Biochemist: The target is a DUF5611 domain-containing protein from Thermoplasmata: MREYKIKKGHNVDLQDLVHKYFGVKGDVEKGFKFNAGAIGIVFIQKKGSSLFIDVEPSREKCSDFSVIRKWNDFLFEATGKTAKERKKELTKI

The starting nanobody, numbered sequentially, is: QVQLVESGGGLVQAGDSLRLSCAASGRTSIIYFMAWFRQAPGKEREFVAAIRWSGSNTYYADSVRGRFTISKDNAKNTVNLRMNSLKSEDTAIYYCAALLYYDFISWYRAKAYDYWGQGTQVTVSS

Here is the predicted structure of the unmutated complex.
């Protein structure tokens, strides 16, 4: 489970965003799991200004870099933060 | 921020078993995956096995599936690789690695791993 802090002032309808990227509907406040194909099984939950995500990766290797870009684009739209910013925050004391 | 130290390598005969261990220290709570990679002379470093640090899911290269078992002990901050039915093709330097940031295809790619141990030699004689 990873916590992603949402950028201050960043406001997005997370349910619409999940539907846009993955074609699924669910209660993001209660949290739900969905199959994201080559990404794997995703759990997602919004709690206040934080986004909690767990990914059970697919056991099959994927060489399609567009799927990586799709995932990073989704996280950028959901949080307002780039992959570099999210990684830096993870390692911050 | 994370240090990894491998142990348990050595010289064994084909068909033997061997157990590698990796001790993790530092900020181990930020680890997402622990993995073993190996590198034979003249070859690129290749994925062997990975385990989710906060779960129980395991991932294996096809060449070792059914013979190797990755496991962890979070209380001791260790990851183990039990290698059964060893073959001469398993001869390599084995590296422990830790991945902090997951993108979904990273578990098999060496470039995705942020911290590495020094490696331990495994030699399988026929």
């Amino acid at each position: 489970m990873r916590e992603y802090k949402i950028k201050k002032g960043h406001n997005v309808d997370l349910q619409d965003l999940v539907h846009k990227y993955f074609g699924v509907k669910g209660d993001v406040e209660k949290g739900f799991k969905f199959n994201a194909g080559a990404i794997g099984i995703v759990f997602i939950q919004k709690k206040g200004s934080s986004l909690f995500i767990d990914v059970e990766p697919s056991r099959e290797k994927c060489s399609d870099f567009s799927v990586i870009r799709k995932w990073n684009d989704f996280l950028f739209e959901a949080t307002g933060k780039t992959a570099k910013e999210r990684k830096k925050e993870l390692t911050k004391i | 921020q994370v240090q990894l130290v491998e142990s348990g390598g050595g010289l064994v005969q084909a068909g033997d078993s061997l157990r590698l261990s990796c001790a993790a220290s530092g900020r181990t709570s930020i680890i997402y995956f622990m993995a073993w990679f190996r590198q034979a002379p003249g070859k690129e470093r290749e994925f062997v096995a990975a385990i989710r640090w906060s779960g129980s899911n395991t991932y294996y290269a096809d060449s070792v599936r059914g013979r190797f078992t990755i496991s962890k002990d979070n209380a001791k901050n260790t990851v183990n690789l039990r290698m059964n039915s060893l073959k001469s093709e398993d001869t390599a330097i084995y590296y422990c690695a830790a991945l902090l940031y997951y993108d979904f295809i990273s578990w098999y790619r060496a470039k995705a791993y942020d911290y590495w141990g020094q490696g331990t030699q495994v030699t399988v004689s026929s």

Structural biologist: The structures and binding effects are all computed rather than measured, so they may be mistaken.

Biochemist: What does I30Q/Y32E do in the nanobody's CDR1?

Structural biologist: It is expected to give a weaker binder. Originally, I30's backbone hydrogen-bonds to target R2, and Y32 to the target's V55 backbone. The mutant cannot be placed reliably, so neither mutation can be singled out.

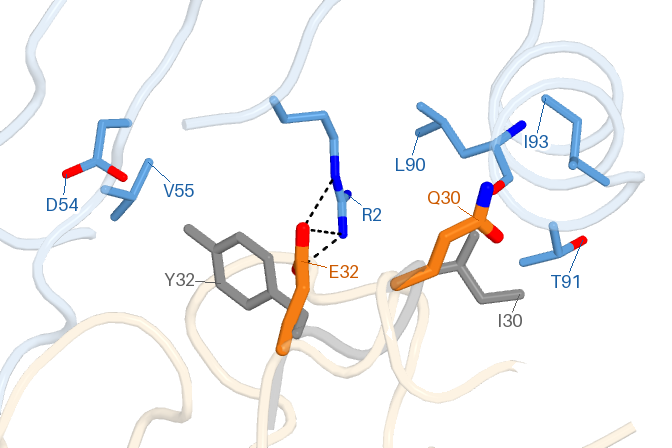
I30Q/Y32E near target R2 and V55, with old side chains gray, new ones orange and target residues blue. These views use one predicted model apiece and draw its polar contacts as dashes; the discussion ignores those that don't recur across predictions.

Biochemist: And W107Q, in CDR3?

Structural biologist: Binding is less likely, by the model. Tryptophan lies against target R59 and K61 and hydrogen-bonds to the S58 backbone. The mutant's pose is uncertain, but glutamine probably cannot replace that broad ring against long side chains.

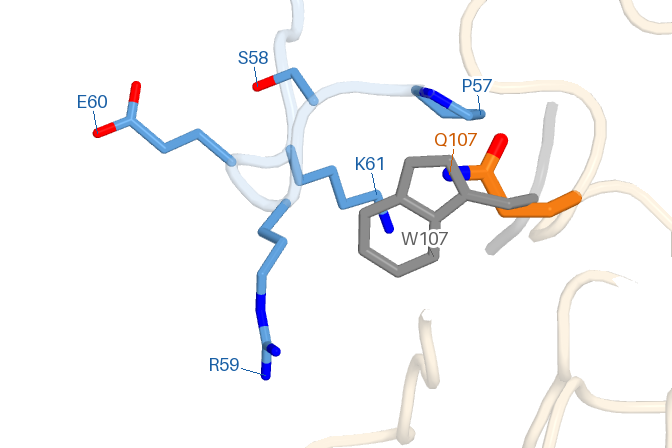
W107Q beside target S58, R59 and K61.

Biochemist: What about R52K, in CDR2?

Structural biologist: This mutant is expected to be a stronger binder and becomes the current lead. Lysine keeps arginine's salt bridge to target D54 and hydrogen bond to the V55 backbone, while binder Y32 gains a hydrogen bond to D54. Perhaps the smaller charged group leaves it room.

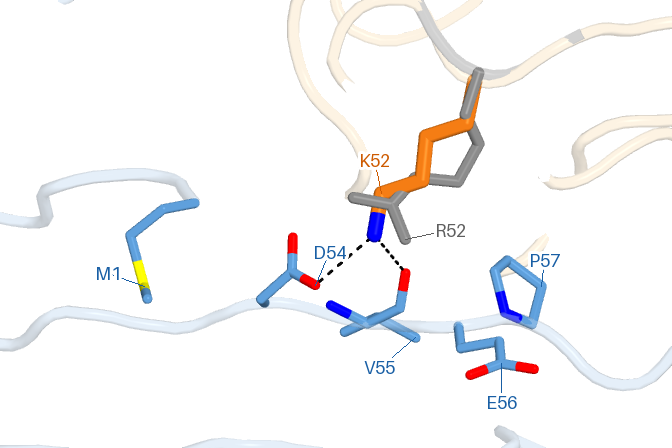
R52K beside target D54 and V55.

Biochemist: Now add I105F, in CDR3.

Structural biologist: Expected binding is about the same, so I105 stays. Isoleucine touches target I39, whereas phenylalanine meets C62, S63, F65 and I68. Broader contact brings no evident benefit here.

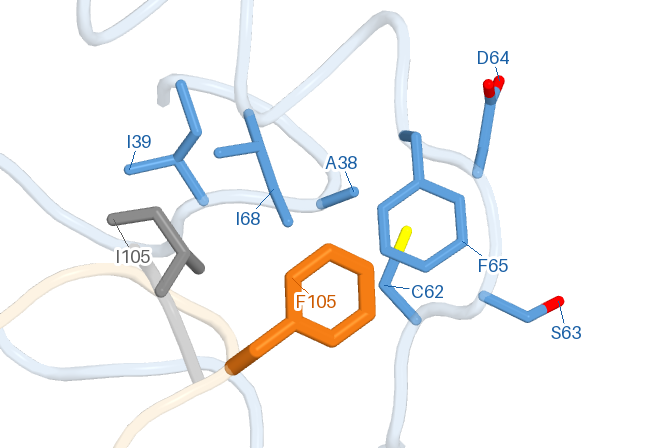
I105F among target I39, C62, F65 and I68.

Biochemist: How does F104L/Y108E fare, in the same loop?

Structural biologist: A weaker binder is expected. Leucine only grazes target I68, where phenylalanine rested. Glutamate still touches target K61 but loses tyrosine's hydrogen bond to the C62 backbone. Either loss could matter.

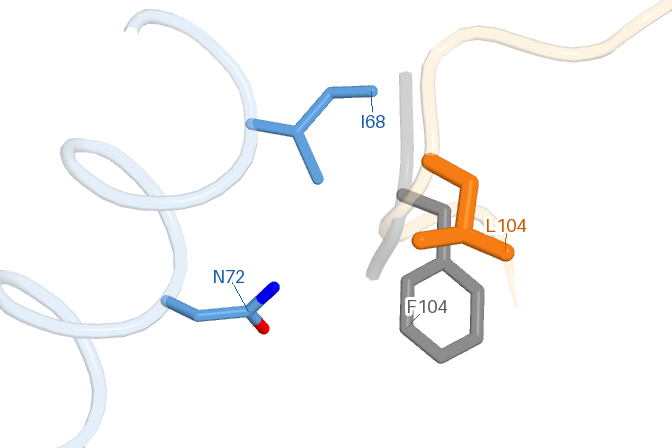
F104L near target I68 and N72.

Biochemist: And F104Y alone?

Structural biologist: The model finds binding about as likely, so it isn't kept. The ring leaves target I68 for V55 and W71, and its hydroxyl hydrogen-bonds to target Y4. Binder Y102 loses V55, which may offset those gains.

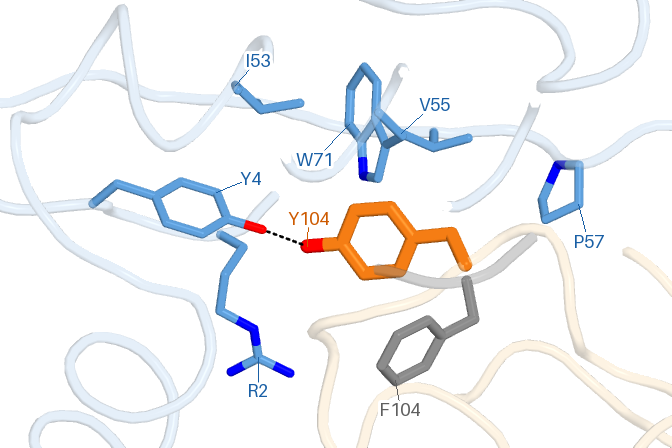
F104Y near target Y4, V55 and W71, with the old binder laid onto the new pose.

Biochemist: What happens with Y32F?

Structural biologist: Predicted binding hardly moves, and Y32 remains. Without the hydroxyl, the hydrogen bonds to target D54 and the V55 backbone disappear, and contact with R2 fades. Those bonds seem dispensable.

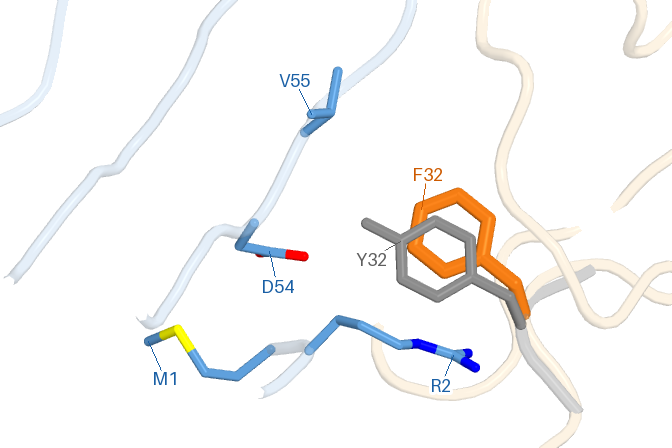
Y32F beside target R2, D54 and V55.

Biochemist: And Y108Q?

Structural biologist: It is less likely to bind, by the model. Glutamine touches target K61 but loses the C62 backbone bond. Binder W107 also loses target R59 and K61, and binder T58 its backbone bond to R59. A large ring at 108 may brace this patch.

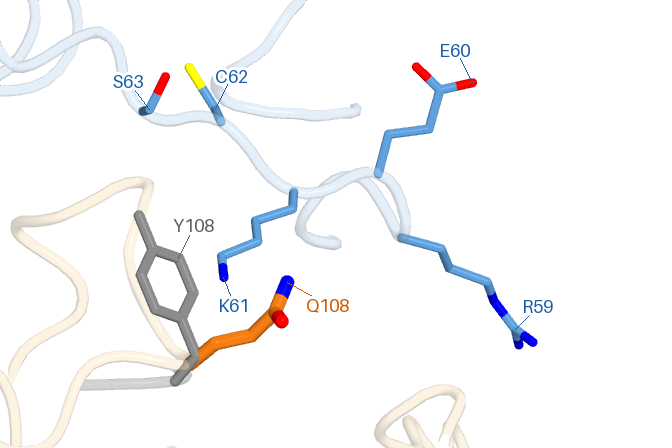
Y108Q beside target R59, K61 and C62.

Biochemist: What about N57F/Y59V, in CDR2?

Structural biologist: It is expected to bind much like the current lead, which stays. Phenylalanine gives up asparagine's hydrogen bond to target E56 but covers E56, P57 and R59. Valine retains target R59 while losing tyrosine's contact and backbone bond with P57. One ring may compensate for the other.

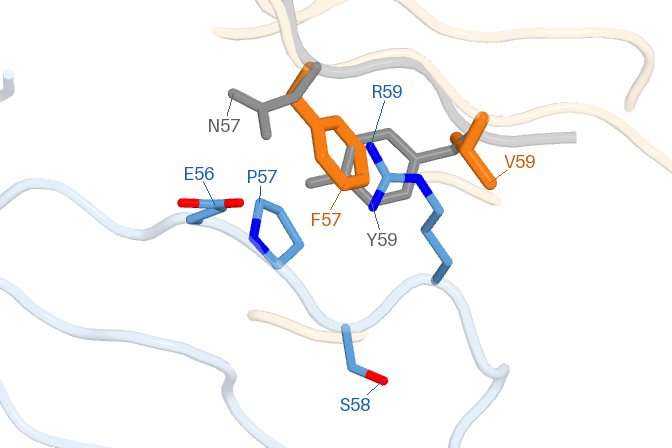
N57F/Y59V along target E56, P57 and R59.

Biochemist: How about Y102I, in CDR3?

Structural biologist: By the model, this one is more likely to bind, and it becomes the current lead. Tyrosine sat against target V55 and P57, while isoleucine merely brushes W71. The contacts don't explain the gain.

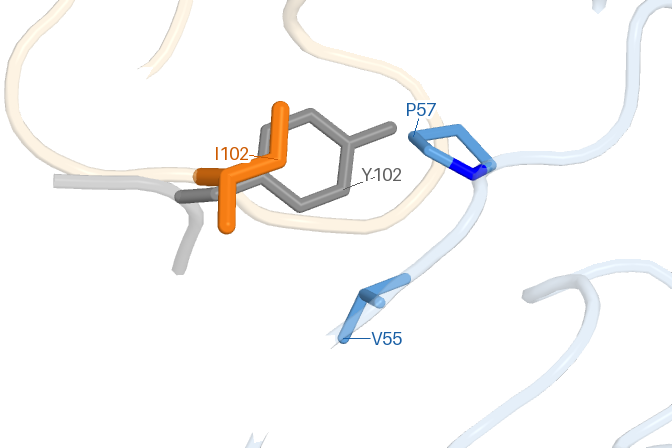
Y102I near target V55 and P57.

Biochemist: And Y59I/L100Y, spanning CDR2 and CDR3?

Structural biologist: Expect a weaker binder. Isoleucine touches target P57 but loses the bond to its backbone and the R59 contact, and binder T58 loses its bond to R59. Y100 keeps leucine's backbone bond to target R2 and adds contact with K87 and T91. The CDR2 losses may outweigh that, though the mutations aren't separated.

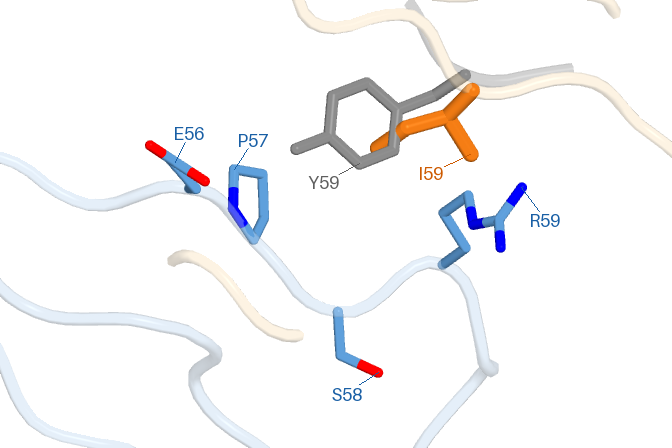
Y59I beside target P57 and R59.

Biochemist: What does Y101F/F104N do, in CDR3?

Structural biologist: It is expected to be a stronger binder, and both mutations join the current lead. Y101 touched target Y4 and hydrogen-bonded to R86; phenylalanine instead rests on K87, L90 and T91, plausibly suiting their nonpolar surfaces. N104 only skims target I68, abandoning I39 and W71, and binder D114 loses its salt bridge to K87. Neither mutation can take sole credit.

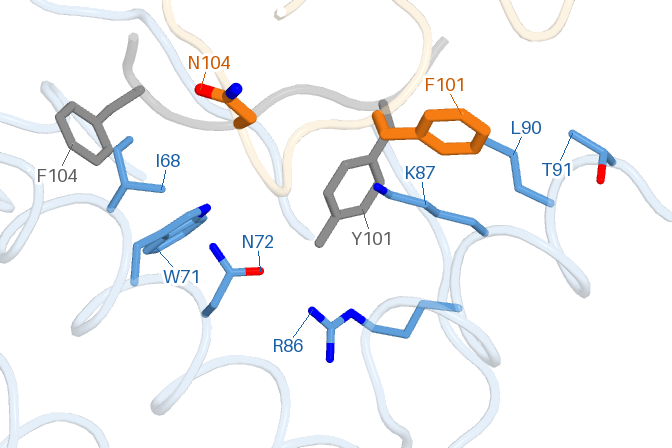
Y101F/F104N near target I68, W71, K87, L90 and T91.

Biochemist: And F33I, in CDR1?

Structural biologist: No real change in binding is expected, so F33 stays. Isoleucine scarcely reaches target P57, where the ring sat. Binder K52 loses its V55 backbone bond, but D114 regains its salt bridge to target K87, possibly compensating.

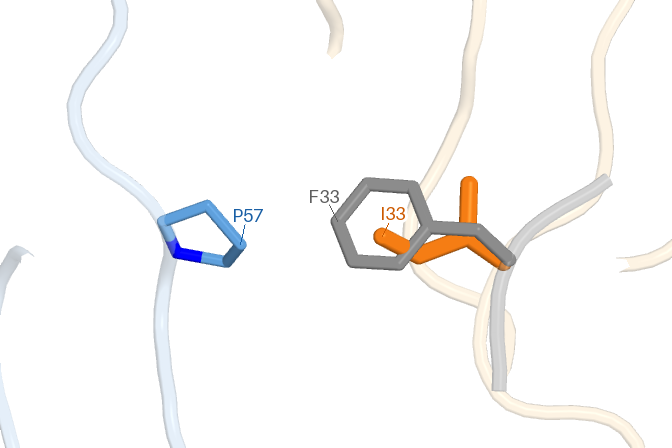
F33I beside target P57.

Biochemist: What about Y32W/Y108W?

Structural biologist: Binding is about equally likely, by the model, and the pair isn't kept. W32 trades tyrosine's hydrogen bonds and contact with target M1 and R2 for a place against V55 and P57. W108 loses the C62 backbone bond but covers target K61 and C62, suggesting that ring bulk matters more there than the bond.

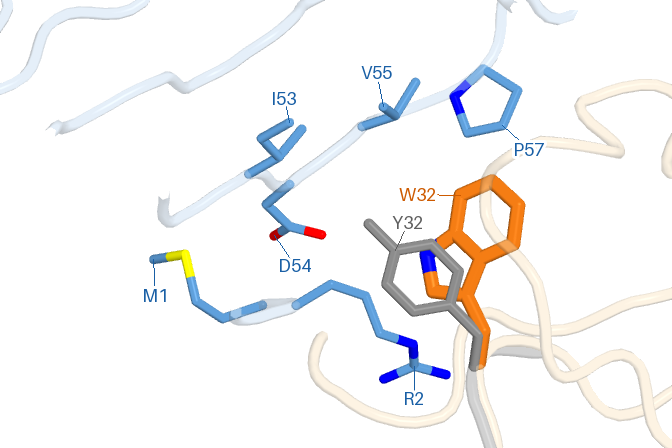
Y32W near target R2, D54, V55 and P57.

Biochemist: And F33R/D103E, in CDR1 and CDR3?

Structural biologist: The mutant is expected to be a weaker binder. Arginine still touches target P57. Glutamate keeps D103's salt bridge to target R86 and reaches L75, but loses the backbone bond to N72 and the K87 contact. Its extra length may fit poorly, although R33 could also contribute.

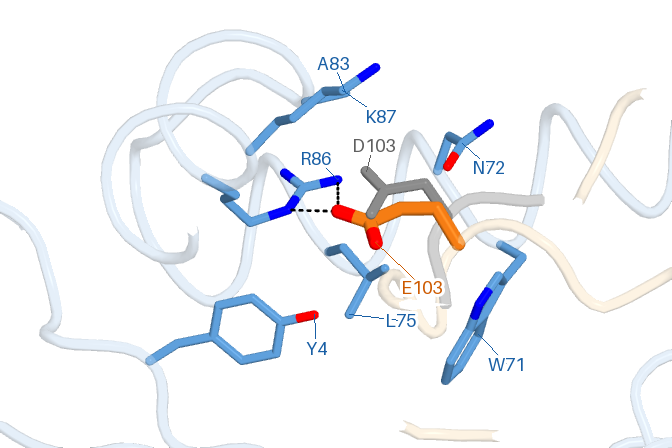
D103E among target N72, L75, R86 and K87.

Biochemist: How does K52R/D103T fare?

Structural biologist: A far weaker binder is expected. Arginine keeps the salt bridge to target D54 but not the V55 backbone bond. Uncharged threonine loses the R86 salt bridge and N72 bond, and binder F101 loses target K87 and T91. Removing the acid probably hurts, but the reversal at 52 also undoes an earlier gain.

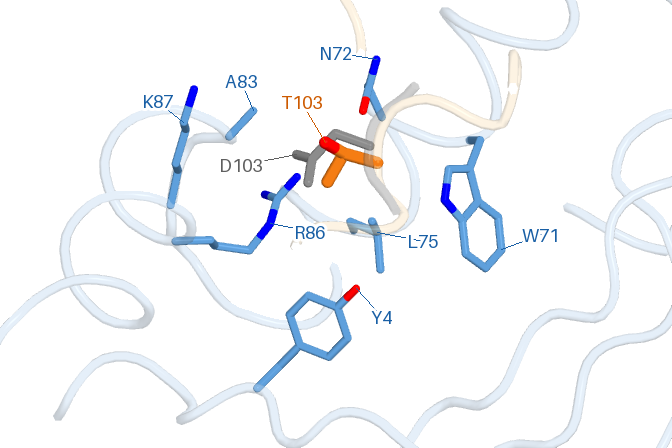
D103T near target N72, R86 and K87.

Biochemist: Which design comes out best overall?

Structural biologist: The one with R52K/Y101F/Y102I/F104N, expected to be a far stronger binder than the start, with a confidently modelled interface: QVQLVESGGGLVQAGDSLRLSCAASGRTSIIYFMAWFRQAPGKEREFVAAIKWSGSNTYYADSVRGRFTISKDNAKNTVNLRMNSLKSEDTAIYYCAALLFIDNISWYRAKAYDYWGQGTQVTVSS

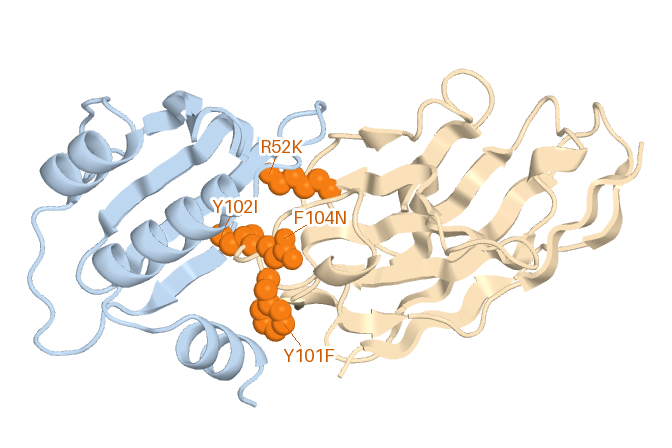
The final complex, target pale blue and binder pale orange, with side chains that differ from the start as orange spheres.

Biochemist: So what does this target want from a binder?

Structural biologist: The predictions favor lysine at binder 52, facing target D54, and aspartate at 103, facing R86, though 103 changes only in double mutants. They favor tryptophan at 107 and a large aromatic at 108, along the target's R59 to C62 loop. Isoleucine suits 102, finally nestling against target R2, Y4 and I53. Phenylalanine at 101, against K87, L90 and T91, is favored together with asparagine at 104.

Positions 32, 33 and 105 tolerate the aromatic or hydrophobic swaps tried. The predictions argue against glutamine at 107 or 108 and, less certainly, against glutamate at 32 or 108, replacing D103, or removing Y59's ring without another nearby. Extra contacts alone do not reliably improve predicted binding.